# Substitutions in a nanobody against a bacterial cyclase

The target, a cyclase from the Terrabacteria group (possibly just one domain of it): MSYVVFRAKVADYDTWKQVFDEDATDRKSGGSEGGQLFRDASDPNLVFILFKWDLDKAREYGQSQHLQKKMQEAGVTEAPDIFFMEEVGQLSS

The starting nanobody: QVQLQESGGGLVQAGGSLRLSCAASGRTSNIAKIGWFRKAPGKEREFVAAIVWSVGLIYYADSVKGRFAFSRDNAKNTVYLQMNSLKPEDTAVYYCVATALERDSSGRLGLIDYWGQGTQVTVSS

Predicted complex (target, then binder):
């Protein structure tokens, strides 16, 4: 199964989260199967997401003008980091 | 180990255009994103535009969207910033910045930012 790592700086976490949550239906339609949302322990405006997502669908979603418009609406302040991943194992620690 | 060389800066009147280039060399296969920041005297550096390599997403700061156009030439490992409708407030040193996913000397994986030397853009009234 494949995953997407998304890391972004945002102007205000609460504002970003509201817009991010509103985008949930479009992400699901774009192939996202959900994931885990994290914040940096020291910078509350640095977000990190591990999405479960088919990589071909995620690439198409990531190239869309929809994503760019949503990121600007949400207050993403710089180009995000986006990495496509395959799970190769799970660790107990 | 990425080296970045900017070019294309200069003096231009308001309303004019300039095209910046950034040529990347070294271990360019590890670049995850590459783009532009700018620094004006007395101000903090400001994100301008970048491409996220893995998806081809081009992202602009609100202040330049619609006026600046980002492009790339993969064959030359070069990115461009076409700056149109320039305003005096666009005056700054423009830096090419690449973020690479690399291992440090201890083998730990991390994101490393590489900065060019900067190119001056001056927009006169």
């Amino acid at each position: 199964m494949s995953y997407v790592v998304f890391r972004a700086k945002v102007a205000d976490y609460d504002t970003w989260k509201q817009v991010f949550d509103e985008d949930a239906t479009d992400r699901k339609s774009g192939g996202s199967e959900g994931g885990q949302l994290f914040r940096d322990a020291s910078d509350p405006n640095l977000v990190f997401i591990l999405f479960k997502w088919d990589l071909d669908k995620a690439r198409e979603y990531g190239q869309s003008q929809h994503l760019q418009k949503k990121m600007q609406e949400a207050g993403v302040t710089e180009a995000p980091d986006i990495f496509f991943m395959e799970e190769v194992g799970q660790l107990s620690s | 180990q990425v080296q970045l060389q900017e070019s294309g800066g200069g003096l231009v009147q308001a309303g004019g255009s300039l095209r910046l280039s950034c040529a990347a060399s070294g271990r360019t296969s590890n670049i995850a994103k590459i783009g532009w920041f700018r620094k004006a005297p007395g101000k903090e550096r400001e994100f301008v535009a970048a491409i996220v390599w893995s998806v081809g997403l081009i992202y602009y700061a609100d202040s330049v969207k619609g006026r600046f156009a980002f492009s790339r030439d993969n064959a030359k490992n070069t990115v461009y910033l076409q700056m149109n409708s320039l305003k005096p407030e666009d005056t700054a040193v423009y830096y090419c910045v690449a973020t690479a996913l690399e291992r440090d000397s201890s083998g730990r994986l991390g994101l490393i930012d590489y900065w060019g030397q900067g190119t001056q853009v001056t927009v006169s009234s």

The site spans helical target residues (R59, G62, Q63, L67, Q68, M71, Q72), a loop (V76 to P80) and a strand (D81 to M85). The nanobody meets it mainly through CDR2, with help from CDR1, CDR3 and the framework. Numbering is sequential along each chain and follows no antibody scheme.

All structures and binding effects here come from computer prediction, not laboratory measurement. Each variant is built on the running best and compared with it.

## A32->K + L57->M

In CDR1, A32 grazes the target's F83, while L57 in CDR2 rests against the target's Q68, M71 and P80. What do longer side chains do here?

Result: The variant is predicted to bind more tightly and becomes the running best. K32 packs against F83, and M57 adds the target's L67 to leucine's contacts. Extra reach plausibly helps, though either substitution could be responsible.

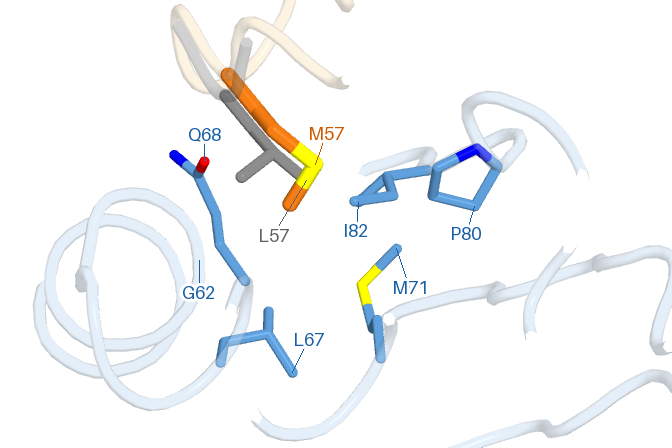
L57->M near target L67, Q68, M71 and P80, with the old side chain gray, the new one orange and target residues blue. Only one of the repeated predictions is pictured each time, with dashes for its possible hydrogen bonds; the text goes by what most predictions agree on, which may be fewer bonds.

## S54->R + I58->L + Y59->F

All three lie in CDR2. S54 hydrogen-bonds with the target's R59 and I82 and touches F84, and I58 brushes its Q68. Y59 lies along the target's M71, Q72, V76, E78 and A79, hydrogen-bonding to the M71 and V76 backbones. How does this combination fare?

Result: It is predicted to diminish binding sharply. F59 keeps the packing but, lacking a hydroxyl, loses the hydrogen bonds. R54 trades serine's contacts for a likely repulsion from the target's R59. L58 still only brushes Q68.

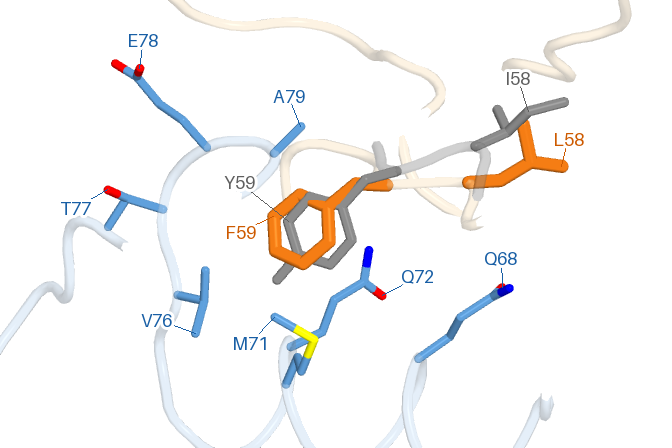
Y59->F and I58->L near target Q68, M71, Q72 and V76.

## K33->N + V55->K + L111->K

K33 in CDR1 forms a salt bridge with the target's D81 and hydrogen-bonds to its A79 backbone. V55 in CDR2 touches target G62, Q63, I82 and F84, and L111 in CDR3 touches D81 and F83. What follows from rearranging the positive charges?

Result: Binding is predicted to be much weaker, and no reliable pose emerges. Asparagine cannot form the salt bridge, and lysine at 55 may suit its largely nonpolar surroundings poorly.

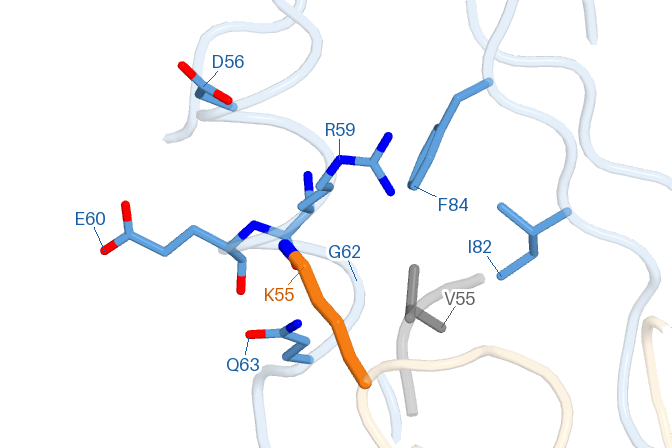
V55->K, overlaid on the earlier design's pose, near target R59, G62, I82 and F84.

## S54->G + Y59->W + L111->Q

S54 and Y59 both hydrogen-bond to target backbone, and L111 leans on the target's D81 and F83. What happens with no side chain at 54, a larger ring at 59 and an amide at 111?

Result: The set is predicted to be very harmful. W59 spreads onto the target's Q68 and P80 but loses tyrosine's hydrogen bonds, while G54 and Q111 hardly touch the target. Broader packing apparently cannot offset these losses.

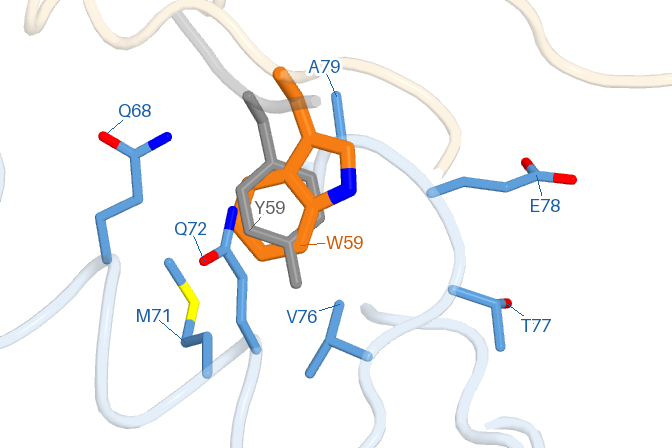
Y59->W near target Q68, M71, Q72 and V76.

## K32->M + S54->W + L111->A

K32 and L111 both contact the target's F83, and S54 sits by its R59, I82 and F84. How do nonpolar replacements perform?

Result: The variant is predicted to bind far more weakly. M32 still packs on F83, but A111 has no lasting contact and W54 merely skims the target's R59. Tryptophan may be too bulky for serine's place.

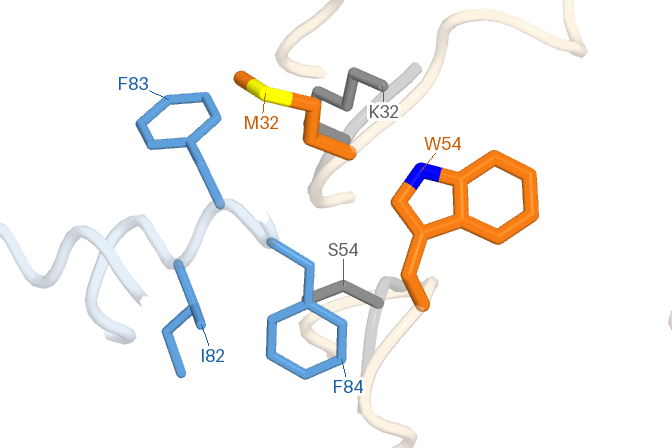
S54->W and K32->M near target I82, F83 and F84.

## S54->T + Y59->G + L111->F

S54 and L111 touch the target's strand, while Y59 spans its helix and loop. What is the effect of branching at 54, dropping the ring at 59 and adding one at 111?

Result: These changes are predicted to diminish binding greatly, and the nanobody cannot be placed with confidence. Removing tyrosine's broad contact is a likely cause, though it is not isolated.

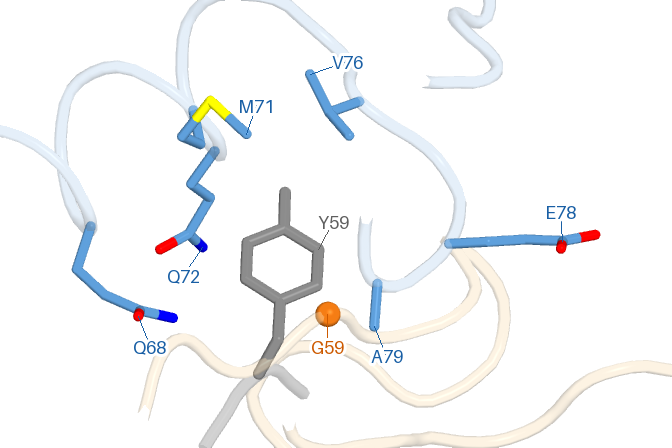
Y59->G near target M71, Q72, V76 and E78.

## K33->H + V55->Q + I58->Q

K33 pairs with the target's D81, V55 nestles against its G62, I82 and F84, and I58 grazes its Q68. How do histidine and glutamines compare?

Result: They are predicted to be strongly harmful, leaving the pose uncertain. Mostly neutral histidine is probably a poor partner for D81, and Q55 brings a polar group to a nonpolar patch.

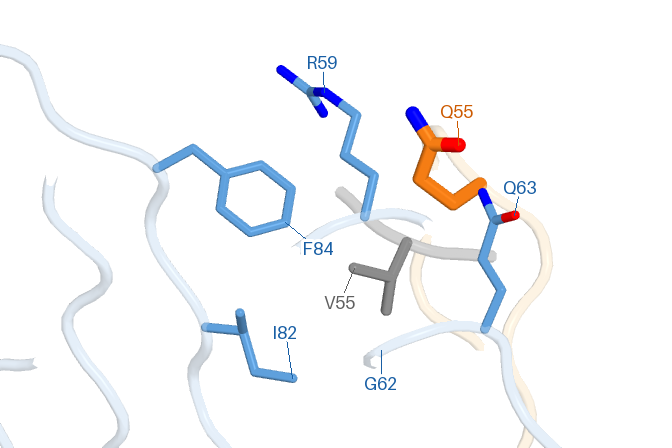
V55->Q, overlaid on the earlier design's pose, near target G62, Q63, I82 and F84.

## K32->S + M57->V + I58->T

K32 lies on the target's F83, M57 reaches its L67, Q68, M71 and P80, and I58 sits at the edge of Q68. What do smaller residues do?

Result: The variant is predicted to bind more weakly. S32 gains a hydrogen bond to the target's D81, but V57 reaches only its Q63 and Q68, and the unchanged Y59 loses its hydrogen bonds. Valine seems too short for the hydrophobic patch. T58 remains peripheral.

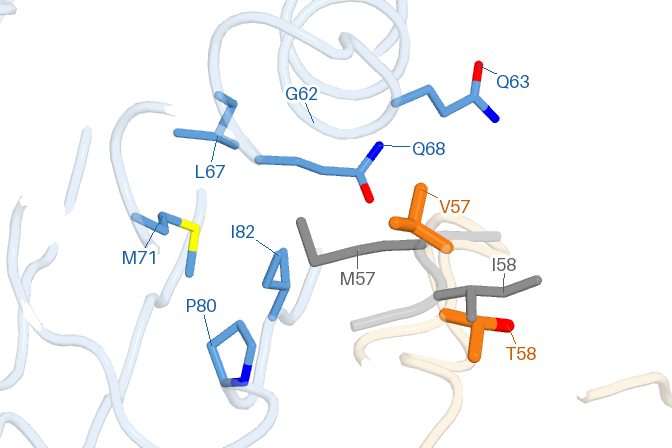
M57->V and I58->T near target Q63, L67, Q68, M71 and P80.

## S54->N + Y59->M + L111->H

S54 bonds to the target's R59 and I82, Y59 to its M71 and V76, and L111 packs on its D81 and F83. What changes with an amide, a flexible chain and a polar ring?

Result: Binding is predicted to be far weaker. M59 keeps much of the packing and H111 still meets F83, but the hydrogen bonds at 54 and 59 vanish, which may explain the drop.

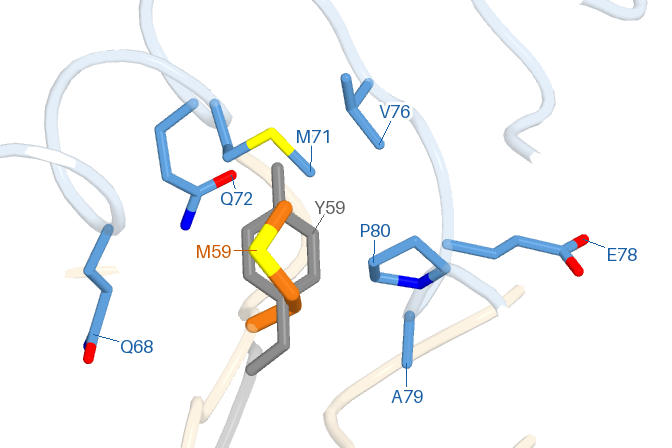
Y59->M near target M71, Q72, V76 and A79.

## V52->I + V55->I

In CDR2, V52 contacts the target's P80 and I82, and V55 its G62, Q63, I82 and F84. What does an extra carbon on each do?

Result: The pair is predicted to be harmless, with no clear gain, so the running best stands. I52 picks up the target's A79, but both isoleucines lose I82. The nanobody's I58 gains a backbone hydrogen bond as S54 loses one. Gains and losses appear to cancel.

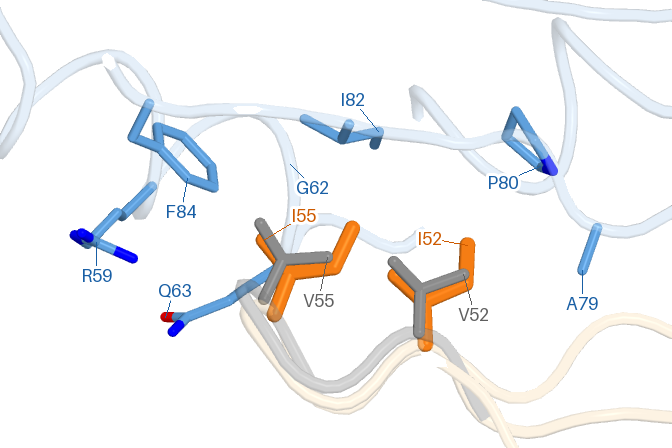
V55->I and V52->I near target G62, A79, P80, I82 and F84.

## K32->W + K33->W + V52->F

K32 touches the target's F83, K33 its A79 and D81, and V52 its P80 and I82. How do aromatic rings fare at these positions?

Result: They are predicted to diminish binding severely, and no dependable pose is found. The charge facing D81 is gone, and the rings may crowd the target's loop.

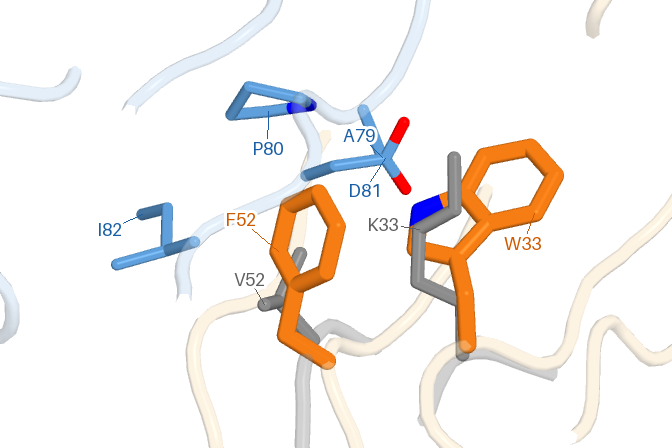
V52->F and K33->W, overlaid on the earlier design's pose, near target A79, P80, D81 and I82.

## W53->P + S54->I + L111->V

W53 in CDR2 makes no persistent target contact. S54 hydrogen-bonds with the target's R59 and I82, and L111 touches its D81 and F83. What do proline and branched hydrophobic residues bring?

Result: Together they are predicted to boost binding, giving a new running best. I54 keeps the backbone hydrogen bond to R59 and packs on I82 and F84, apparently making up for the lost bond to I82. Neither P53 nor V111 holds a steady contact. Proline might stiffen CDR2, but the contributions cannot be separated.

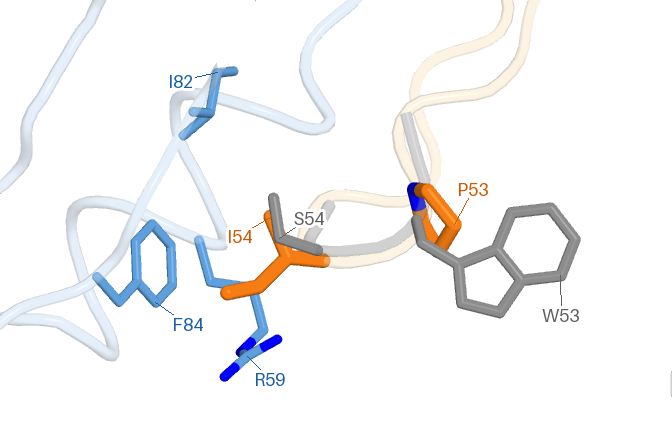
S54->I and W53->P near target R59, I82 and F84.

## K33->I + V52->W + I58->R

K33 holds the target's A79 and D81, V52 now packs on its I82, and I58 barely meets its Q68. What comes of an uncharged 33, a bulky 52 and a charged 58?

Result: The variant is predicted to bind much more weakly and has no trustworthy pose. Salt-bridge loss and crowding at 52 are again plausible causes.

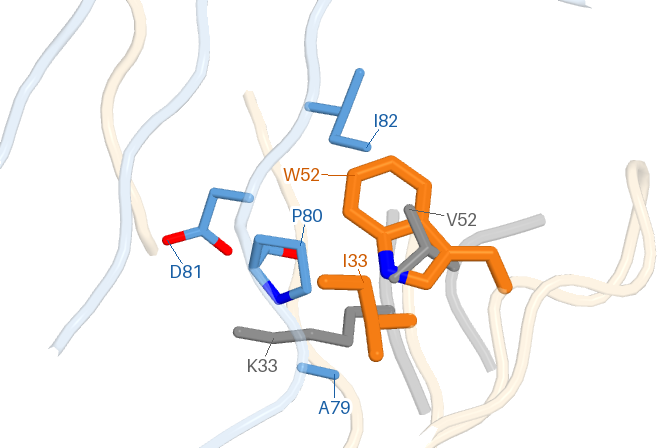
V52->W and K33->I, overlaid on the earlier design's pose, near target A79, P80, D81 and I82.

## V52->I + V55->I + R108->N

V52 rests on the target's I82 and V55 on its G62 and F84, while R108 in CDR3 has no stable contact. How does the isoleucine pair behave in this background, with asparagine at 108?

Result: The combination is predicted to be helpful and becomes the running best. I52 covers the target's A79, P80 and I82, while I55 keeps only G62. The nanobody's I58 gains a backbone hydrogen bond to target Q68 and V111 reaches F83, although I54 loses I82. Since the pair made no clear difference before, the gain may depend on the new background or on N108, whose role contacts do not explain.

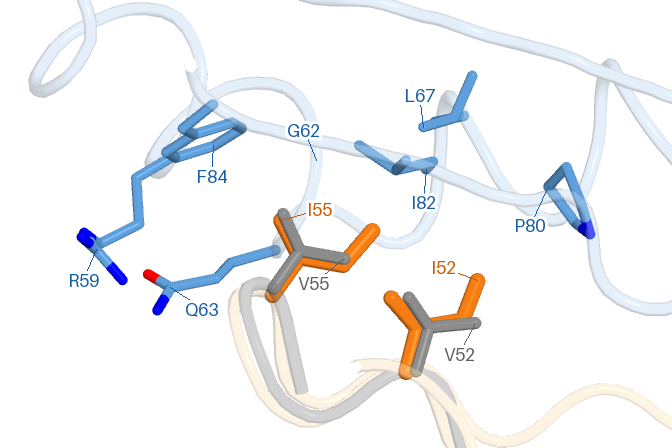
V55->I and V52->I near target G62, P80, I82 and F84.

## I52->W + I55->H + M57->N

I52 lies over the target's A79, P80 and I82, I55 against its G62, and M57 on its L67, Q68 and M71. What do bulkier or more polar residues do there?

Result: They are predicted to be highly harmful, with no convincing pose. This stretch of CDR2 probably needs aliphatic side chains that fit the nonpolar surface.

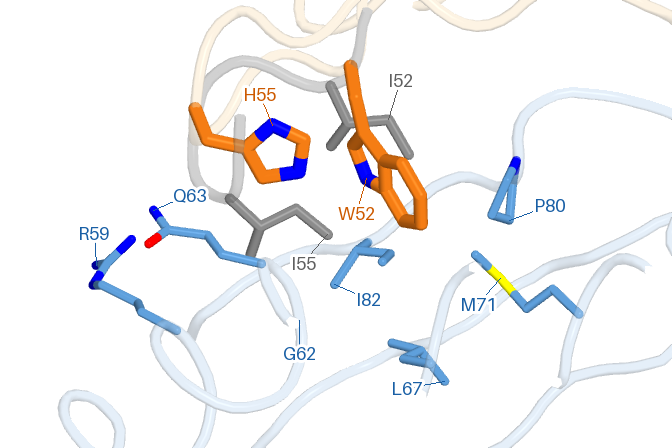
I52->W and I55->H near target G62, P80 and I82.

## I52->V + I54->Q + Y59->E

I52 packs on the target's A79, P80 and I82, I54 meets its R59 and F84, and Y59 bridges its helix and loop. What happens with valine, an amide and an acid?

Result: The variant is predicted to bind far more weakly. V52 loses A79, and Q54 loses the backbone bond to R59. E59 gives up tyrosine's hydrogen bonds and touches only the target's E78 and A79, where the nearby acid may repel it.

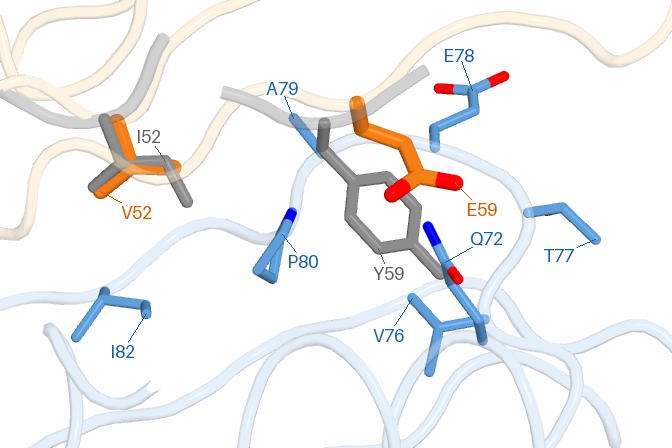
Y59->E and I52->V near target V76, E78, A79, P80 and I82.

## The final design

The best design overall carries A32->K + V52->I + W53->P + S54->I + V55->I + L57->M + R108->N + L111->V. It is predicted to bind far more tightly than the start, with a confidently modelled interface.

Its sequence: QVQLQESGGGLVQAGGSLRLSCAASGRTSNIKKIGWFRKAPGKEREFVAAIIPIIGMIYYADSVKGRFAFSRDNAKNTVYLQMNSLKPEDTAVYYCVATALERDSSGNLGVIDYWGQGTQVTVSS

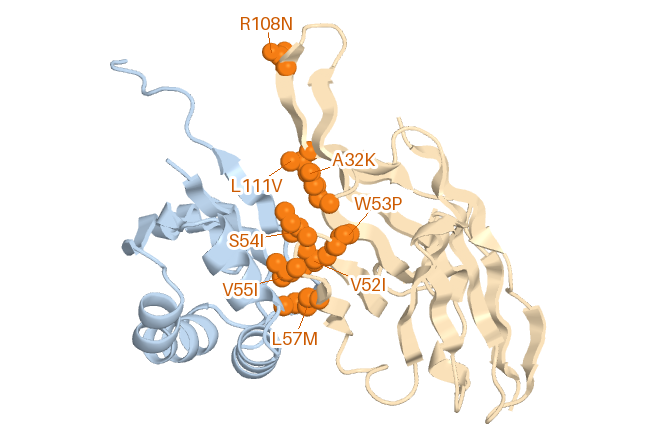
The whole final complex, target pale blue and nanobody pale orange, with side chains that differ from the start as orange spheres.

## What this target wants from a binder

The predictions favor lysine at binder position 33, pairing with the target's D81 and bonding to its A79 backbone. They also favor tyrosine at 59, whose ring covers the helix and loop while its hydroxyl can bond to the M71 and V76 backbones. Every variant replacing either is predicted to bind far more weakly, though each also carried other substitutions.

Elsewhere in CDR2, they favor medium-sized hydrophobic residues: isoleucine at 52 over the target's A79, P80 and I82, isoleucine at 54 against F84, valine or isoleucine at 55 by G62, and a long methionine at 57 reaching L67 and M71. Around this core, the binder's F37 and F47 pack on target E78, while K32, L101 and V111 surround target F83.

The predictions disfavor variants with aromatics at 52, polar or charged residues at 55, short side chains at 57, or like charges beside the target's R59 and E78.